A glycine, the only amino acid without a side chain, lay on a strand of the binding site, beside a helix bearing two consecutive isoleucines. The target was tRNA 2-thiouridine synthesizing protein A from Rhodobacterales, and the binder was a helical minibinder of 94 residues. Nothing was measured experimentally: all structures and binding effects were computed predictions.

Target sequence: MTAGAEIDARGLLCPLPVLRLRKALLSLSPGARAVLIATDPAAIIDVPHFCAEAGHRLLGMQDRPDGARAYTVQRGPDPSPDIQTDMTP

Starting binder: SLRRFEENFINYMFILANYYGVGSPRIERRLTRFLKKKMKELKKASKKEREKLIDKIADDFDREFSYLSEEFREIARRLIRMLMKRMGRMLAQQ

Backbone model:
């Protein structure tokens, strides 16, 4: 059972961590979560920027013992119509 | 949509504040008030005026929240500049 994707981007620099996150999110359904693990100092800016552009929701950021930062991102809706019931008030 | 972008923008600032340990219900209310006011100003500005306005917004943020840590304010200013520029591009598409 898969809760979501985890993307190990430690040691990678811009634009690679966000490109890896983008690719992983394309394989997920709207509402699913991915965790990007990155050491790139720019990611604290780049990840929110990407989420705003692509319509995804940043849920949180956590430091890791190894010095990386984990970014939890929820995949947003597709631009095309999505036939589903709104289950959240 | 522009409404969803605005809501996400405010949420990103809350996440950043919490990460740097400066978040609280009071700070969240002040951030919301500040950001909504500045986004309204950006919507009214002409395309030519927006770059200068964005710089002023970042400066206003630094002054209004000067009592919060420099670590938070530095990253927050950069995020504000970047997201306000994105908002300006969205507005230009209307």
């Amino acid at each position: 059972m898969t809760a979501g994707a985890e993307i190990d981007a430690r040691g990678l620099l811009c634009p690679l961590p966000v490109l890896r996150l983008r690719k992983a999110l394309l394989s997920l359904s709207p509402g699913a979560r991915a965790v990007l693990i990155a050491t790139d100092p720019a990611a604290i800016i780049d990840v929110p920027h990407f989420c705003a552009e692509a319509g995804h929701r940043l849920l949180g950021m956590q430091d890791r013992p190894d010095g990386a930062r984990a970014y939890t991102v929820q995949r947003g809706p597709d631009p095309s119509p999505d036939i589903q019931t709104d289950m959240t008030p | 949509s522009l409404r969803r972008f605005e809501e996400n923008f405010i949420n990103y600032m809350f996440i950043l504040a919490n990460y740097y340990g400066v978040g609280s219900p009071r700070i969240e209310r002040r951030l919301t008030r500040f950001l909504k006011k500045k986004m309204k100003e950006l919507k009214k500005a002409s395309k030519k005026e927006r770059e200068k306005l964005i710089d002023k917004i970042a400066d206003d943020f630094d002054r209004e929240f000067s009592y919060l840590s420099e670590e938070f304010r530095e990253i927050a200013r950069r995020l504000i500049r970047m997201l306000m520029k994105r908002m300006g591009r969205m507005l230009a598409q209307q």

Binder helix 1 lay against the target strand carrying that glycine, G60, and reached the target helix carrying I44, I45, P48, H49, A52 and E53. Binder helix 4 ran along the same target helix. Each step applied one or more swaps to the working design, the best binder up to that point.

## Step 1: Y19→L

Y19, on binder helix 1, rested against target I44 and M61 and hydrogen-bonded to D63 and R69. The leucine variant's predicted affinity sank below that of the starting design, which was retained. No reliable pose emerged. Leucine is shorter and has no hydroxyl, so it presumably could not engage the two charged residues.

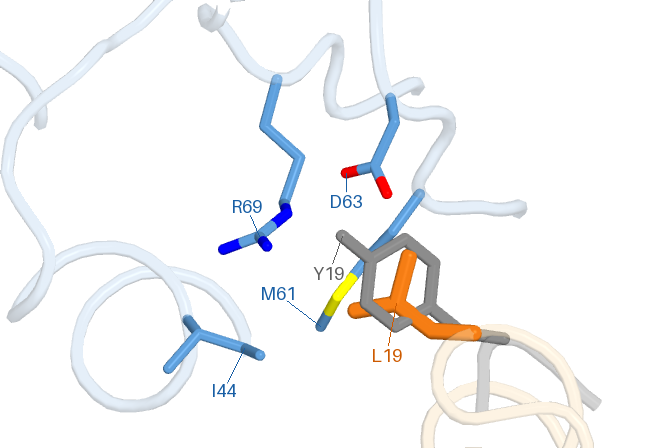
Y19→L near target I44, M61, D63 and R69, with the old side chain in gray, the new one in orange and target residues in blue. The close-ups each come from a single predicted structure, whose polar contacts are dashed; the text follows the consensus of the predictions, so the two can differ.

## Step 2: I15→F

I15, on binder helix 1, lay across target L58, L59, G60 and M61. In this binder, phenylalanine greatly reduced predicted binding and was dropped. The complex could not be modelled with confidence. The glycine probably let the helix approach closely, leaving little room for a ring.

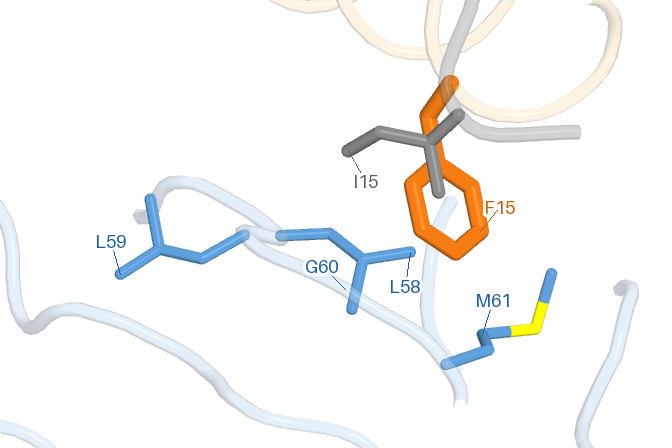
I15→F beside target L58, L59, G60 and M61.

## Step 3: R86→K

R86, on binder helix 4, touched target E53. Once lysine replaced it, binding was expected to increase, and the variant became the working design. K86 also touched E53 and preserved a positive charge beside that acidic residue, so the contacts did not explain the gain.

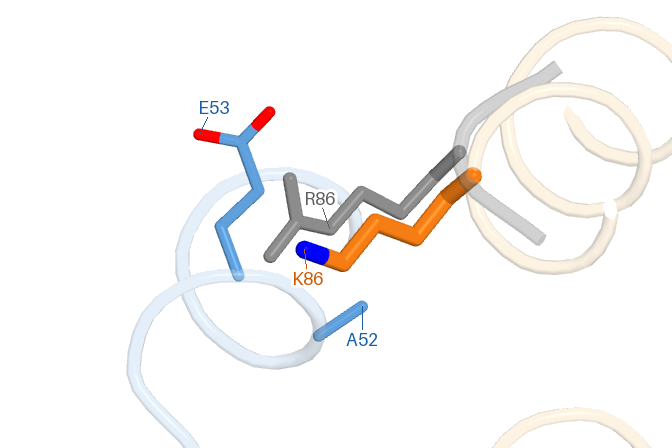
R86→K with target A52 and E53.

## Step 4: Y19→N + R89→Y

Binder Y19 contacted target I44, M61, D63 and R69, while R89 on binder helix 4 formed a salt bridge with target E53. The variant's computed affinity fell far below that of the working design, and neither swap was kept. Its placement was uncertain. Asparagine may have been too short, and tyrosine lacked the charge for a salt bridge, but the two effects were not separated.

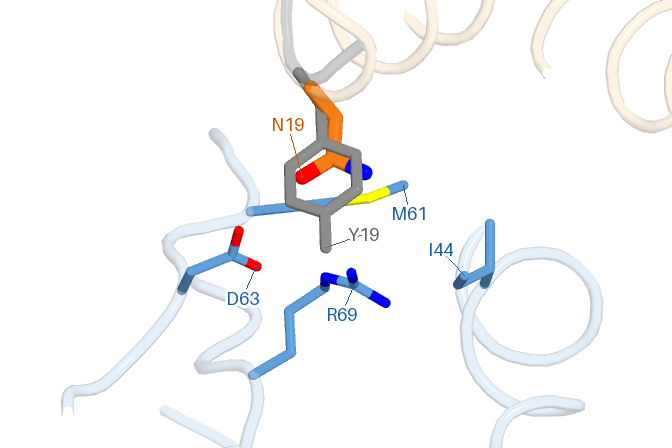
Y19→N among target I44, M61, D63 and R69.

## Step 5: I75→A

I75, on binder helix 4, leaned on target I44. Alanine sharply reduced modelled binding and was discarded. No dependable structure was obtained, but a methyl group was probably too small to cover the hydrophobic target side chain.

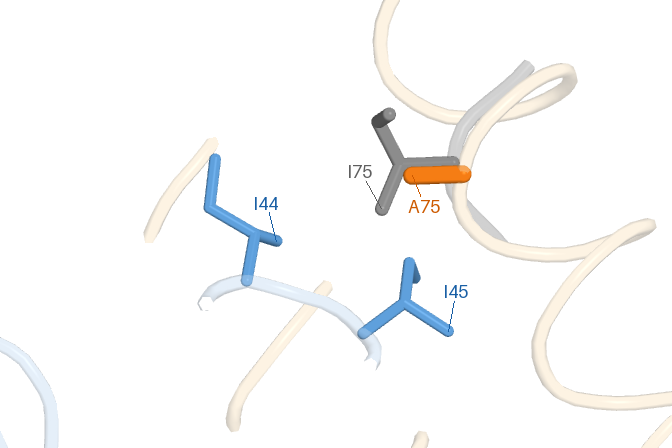
I75→A opposite target I44 and I45.

## Step 6: I15→F

This swap recurred with K86 in the binder and I15 still spanning target L58 through M61. Binding was again expected to decrease steeply, so isoleucine stayed. The pose was again unresolved, consistent with crowding at the strand that a change on helix 4 would not relieve.

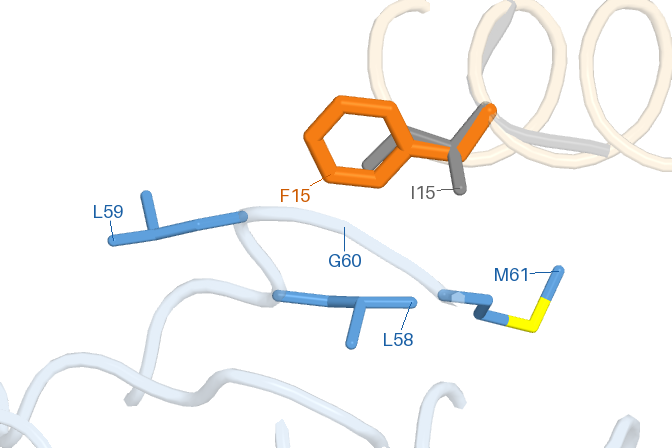
I15→F, laid onto the earlier design's pose, with target L58 through M61.

## Step 7: L79→F

L79, on binder helix 4, sat against target I45 and P48. The phenylalanine variant's predicted affinity dropped below that of the working design, which kept leucine. F79 reached the same two residues. The rigid ring gained no partner and may have fitted this surface less well.

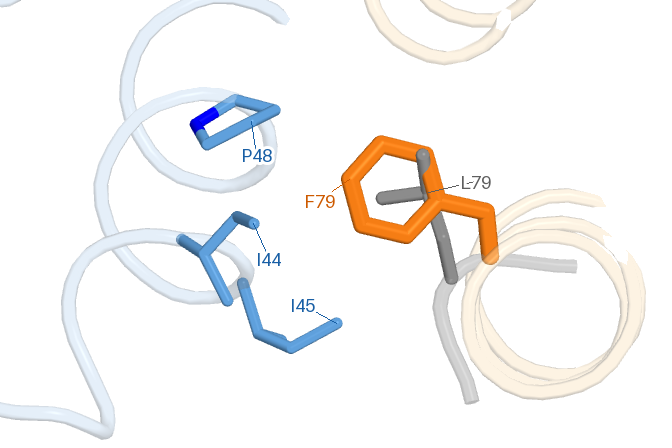
L79→F near target I44, I45 and P48.

## Step 8: Y12→T

Y12, on binder helix 1, contacted target P48, C51, A52 and L58 and hydrogen-bonded to the backbone of H56. Threonine boosted predicted binding and joined K86 in the working design. T12 touched only P48. Elsewhere, binder L83 gained contact with target A52, and binder Y20 lost contact with target I44. Removing the bulky ring may have let the helices settle more favorably, despite the contacts given up.

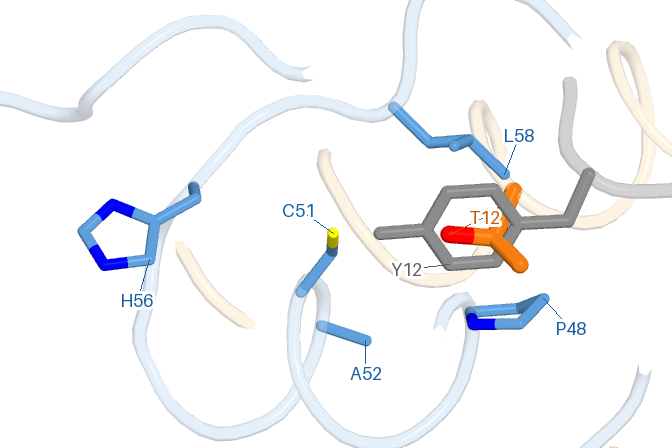
Y12→T with target P48, C51, A52, H56 and L58.

## Step 9: N8→K

N8, on binder helix 1, now hydrogen-bonded to the backbone of target H56. With lysine there, binding was expected to decrease greatly, and the swap was rejected. No trustworthy pose resulted. A long cation was probably a poor substitute for the compact amide, particularly near the positively charged target R57.

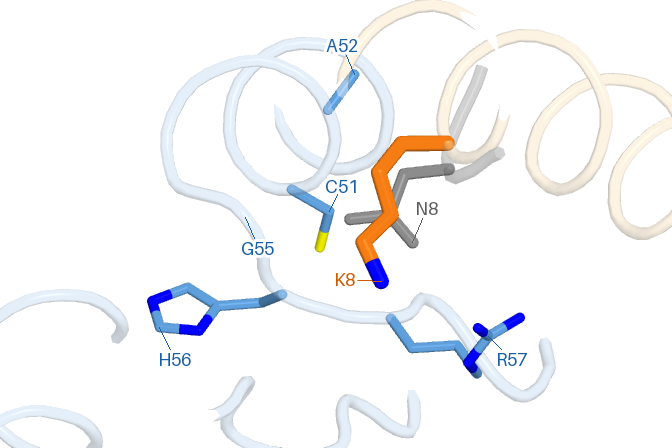
N8→K beside target C51, A52, G55, H56 and R57.

## Step 10: I15→F + Y19→E

Binder I15 covered target L58 through M61, and binder Y19 met I44, M61, D63 and R69. The variant's modelled affinity sank far below that of the working design, so both swaps were dropped. The binder could not be placed reliably. F15 alone had been damaging in earlier designs and might have sufficed here, leaving any repulsion between E19 and target D63 unproven.

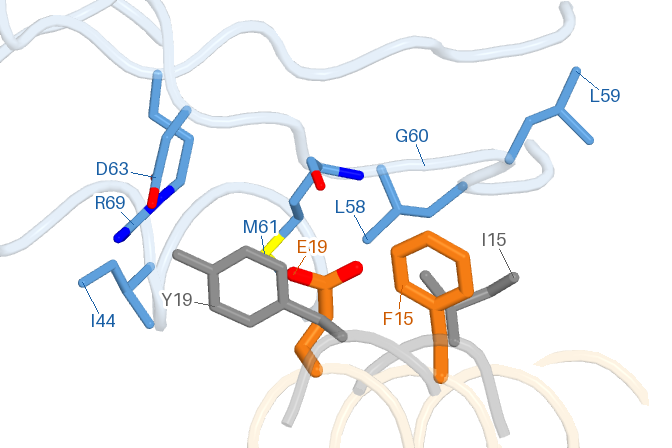
I15→F + Y19→E with target I44, L58 through M61, D63 and R69.

## Step 11: L83→K

L83, on binder helix 4, lay against target H49 and A52. In this binder, lysine strongly reduced predicted binding and was not adopted. The arrangement of the complex was uncertain. Placing a charge against the methyl group of A52 would likely cost hydration with little in return.

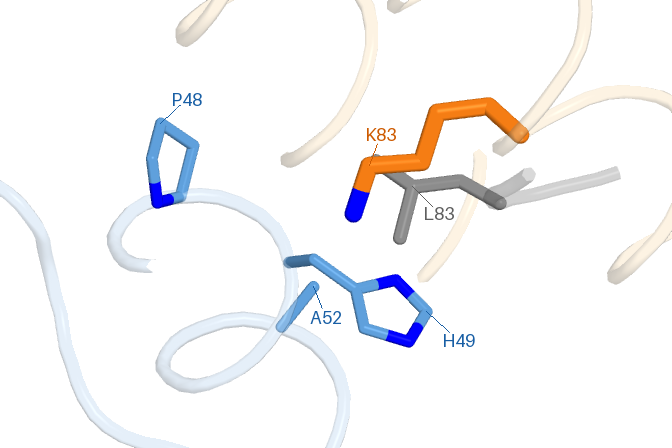
L83→K facing target P48, H49 and A52.

## Step 12: I15→W + K86→I

Binder I15 rested on target L58 through M61, and binder K86 on target E53. After both swaps, binding was expected to decrease markedly, and the working design stood. No credible pose was found. Tryptophan may have crowded the strand, and isoleucine removed a charge complementary to E53, but neither was tested alone.

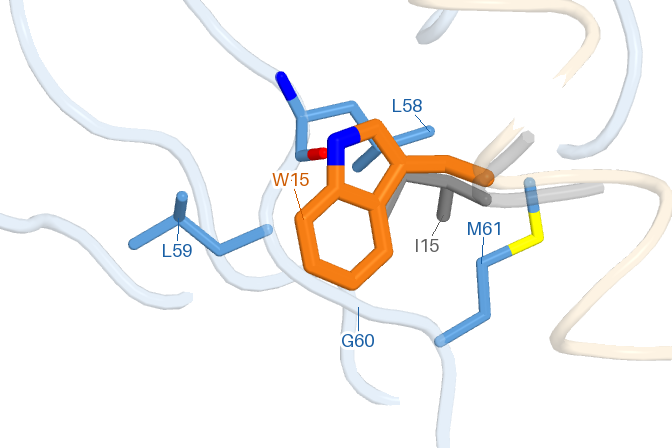
I15→W over target L58, L59, G60 and M61.

## Step 13: R4→K

R4, early in binder helix 1, contacted P77 in a target loop. The lysine variant's predicted affinity fell below that of the working design, so arginine remained. K4 only grazed P77. Since the charge was conserved, the reach and flat surface of arginine's guanidinium group probably mattered.

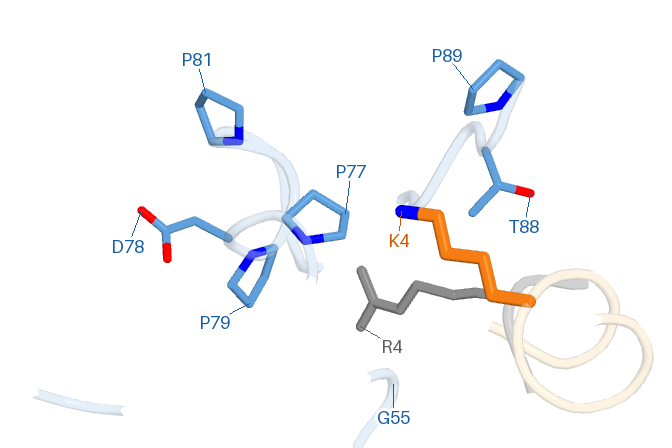
R4→K with target G55, P77 and nearby residues including D78 and P79.

## Step 14: I15→T + Y19→F

Binder I15 spanned target L58 through M61, while binder Y19 touched I44 and M61 and hydrogen-bonded to D63 and R69. Together, the swaps greatly reduced computed binding and were discarded.

T15 hydrogen-bonded to the L58 backbone and touched L58 and G60, but no longer L59 or M61. F19 kept the tyrosine's neighbors without its hydrogen bonds, and binder L16 gained contact with target M61. Thinner coverage of the strand, the missing tyrosine hydroxyl or both could have caused the loss.

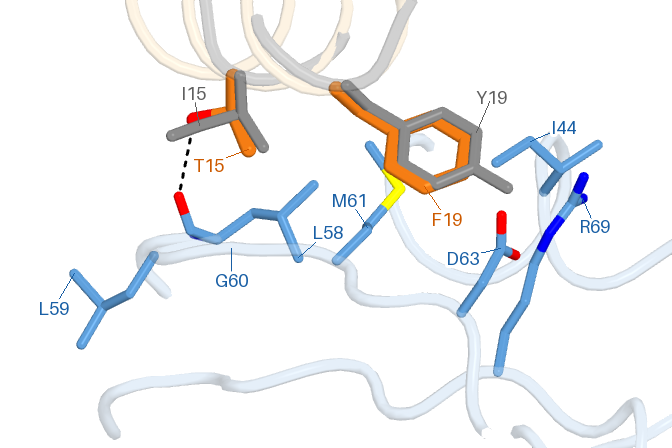
I15→T + Y19→F against target I44, L58 through M61, D63 and R69.

## Step 15: M82→A

M82, on binder helix 4, reached target I45 and H49. Once it was shortened to alanine, binding was expected to decrease, and methionine was retained. A82 made only marginal contact with H49, although binder Y20 regained target I44. Methionine's length apparently helped fill the space between the binder and target helices.

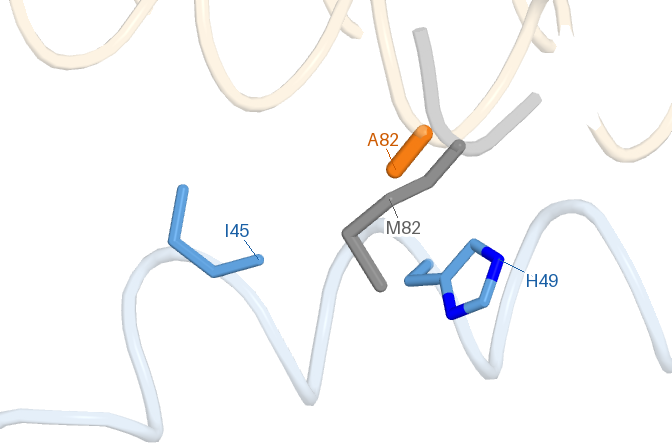
M82→A near target I45 and H49.

## Step 16: I75→Y

Binder I75 contacted both I44 and I45 of the target at this stage. The tyrosine variant's predicted affinity lay far below that of the working design, and it was set aside without a reliable pose. Taken with the alanine result, this suggested a need for a medium-sized hydrophobic side chain.

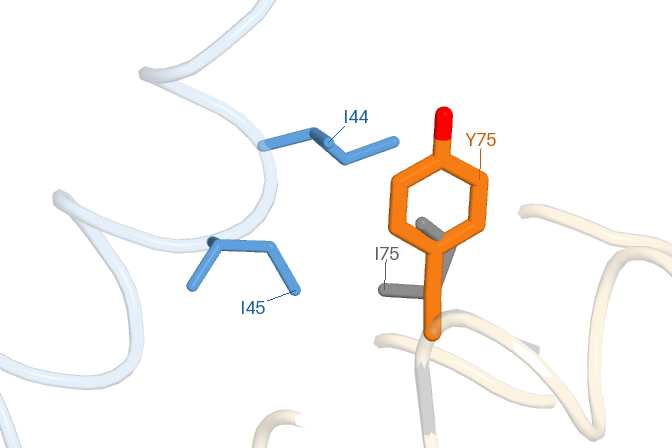
I75→Y beside target I44 and I45.

## Step 17: F9→V

F9, on binder helix 1, had no persistent contact with the target. Valine did not appreciably alter predicted binding, and the working design kept phenylalanine. V9 likewise made no lasting contact, which probably explained the tolerance, although binder L83 lost touch with target A52.

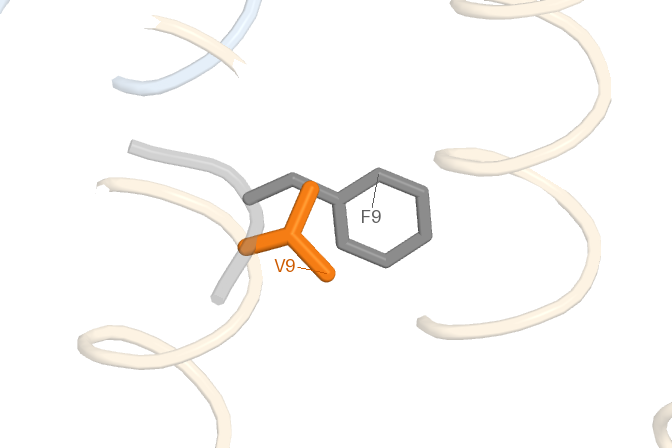
F9→V, with no target residue close enough to be drawn.

## Step 18: Y19→D

Binder Y19 still lay against target I44 and M61 and hydrogen-bonded to D63 and R69. With aspartate in its place, binding was expected to decrease severely, so tyrosine stayed. The model gave no firm placement. Aspartate lacked the ring's reach and nonpolar surface, and may also have been repelled by D63.

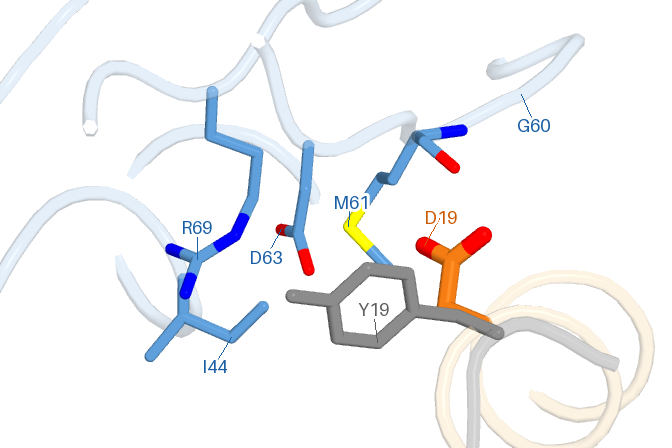
Y19→D, laid onto the earlier design's pose, with target I44, G60, M61, D63 and R69.

## Step 19: D62→E + L83→F

D62, on binder helix 3, made no stable target contact, while binder L83 touched target H49 and A52. The variant's predicted affinity rose above that of the working design, and both swaps were carried forward.

E62 also lacked a stable contact, and F83 rested on A52 alone. Binder N8 gained packing against target R57, and binder Y20 against target I44. The ring may have adjusted how the binder was seated, but a contribution from E62 could not be excluded.

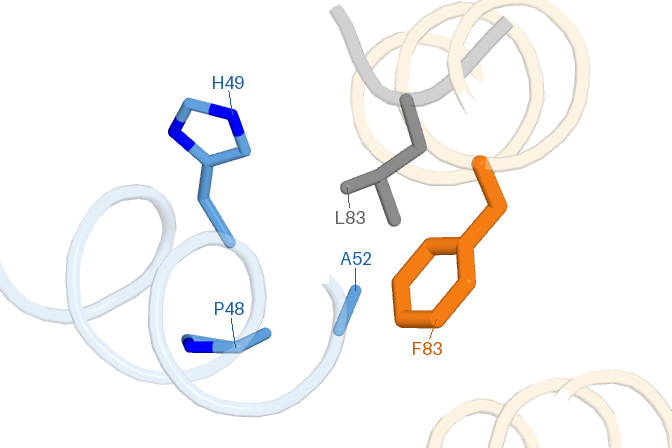
L83→F with target P48, H49 and A52.

## The best design and what the target favored

The best design carried Y12→T + D62→E + L83→F + R86→K. It was predicted to bind far better than the starting binder, and its interface was modelled with confidence.

Final binder: SLRRFEENFINTMFILANYYGVGSPRIERRLTRFLKKKMKELKKASKKEREKLIDKIADDFEREFSYLSEEFREIARRLIRMFMKKMGRMLAQQ

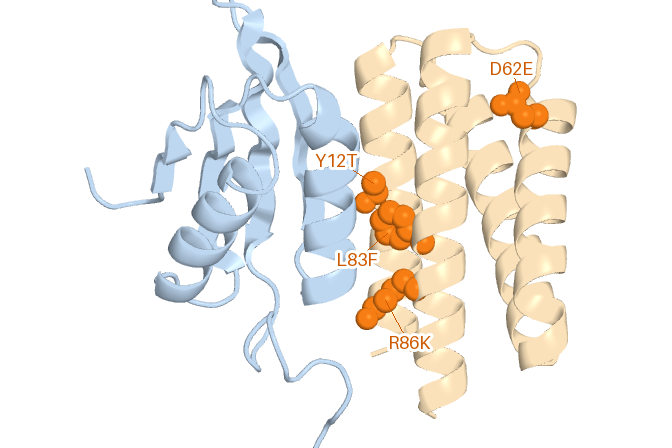
The whole final complex, with the target in pale blue, the binder in pale orange and side chains that differ from the start as orange spheres.

On binder helix 1, the predictions favored isoleucine at position 15 over the target strand around G60, and tyrosine at 19, which combined packing against target M61 with hydrogen bonds to D63 and R69. They preferred a small threonine to tyrosine at 12, opposite target P48, along with a compact amide at 8 and arginine at 4 for target P77. Binder N11, L16, Y20 and, on helix 4, R78 also lined the interface but were never varied.

On binder helix 4, the predictions favored medium-sized aliphatic side chains at 75 and 79 against target I44, I45 and P48, a long methionine at 82 against H49, and a hydrophobic residue at 83 against A52. Binder K86 and R89 completed this face with salt bridges to target E53.

The predictions disfavored aromatic rings at binder positions 15, 75 and 79, truncation to alanine at 75 or 82, lysine at 4, 8 or 83, and every variant that replaced Y19. Overall, they favored hydrophobic side chains sized to the available space, with matched polar partners at the edges of the site.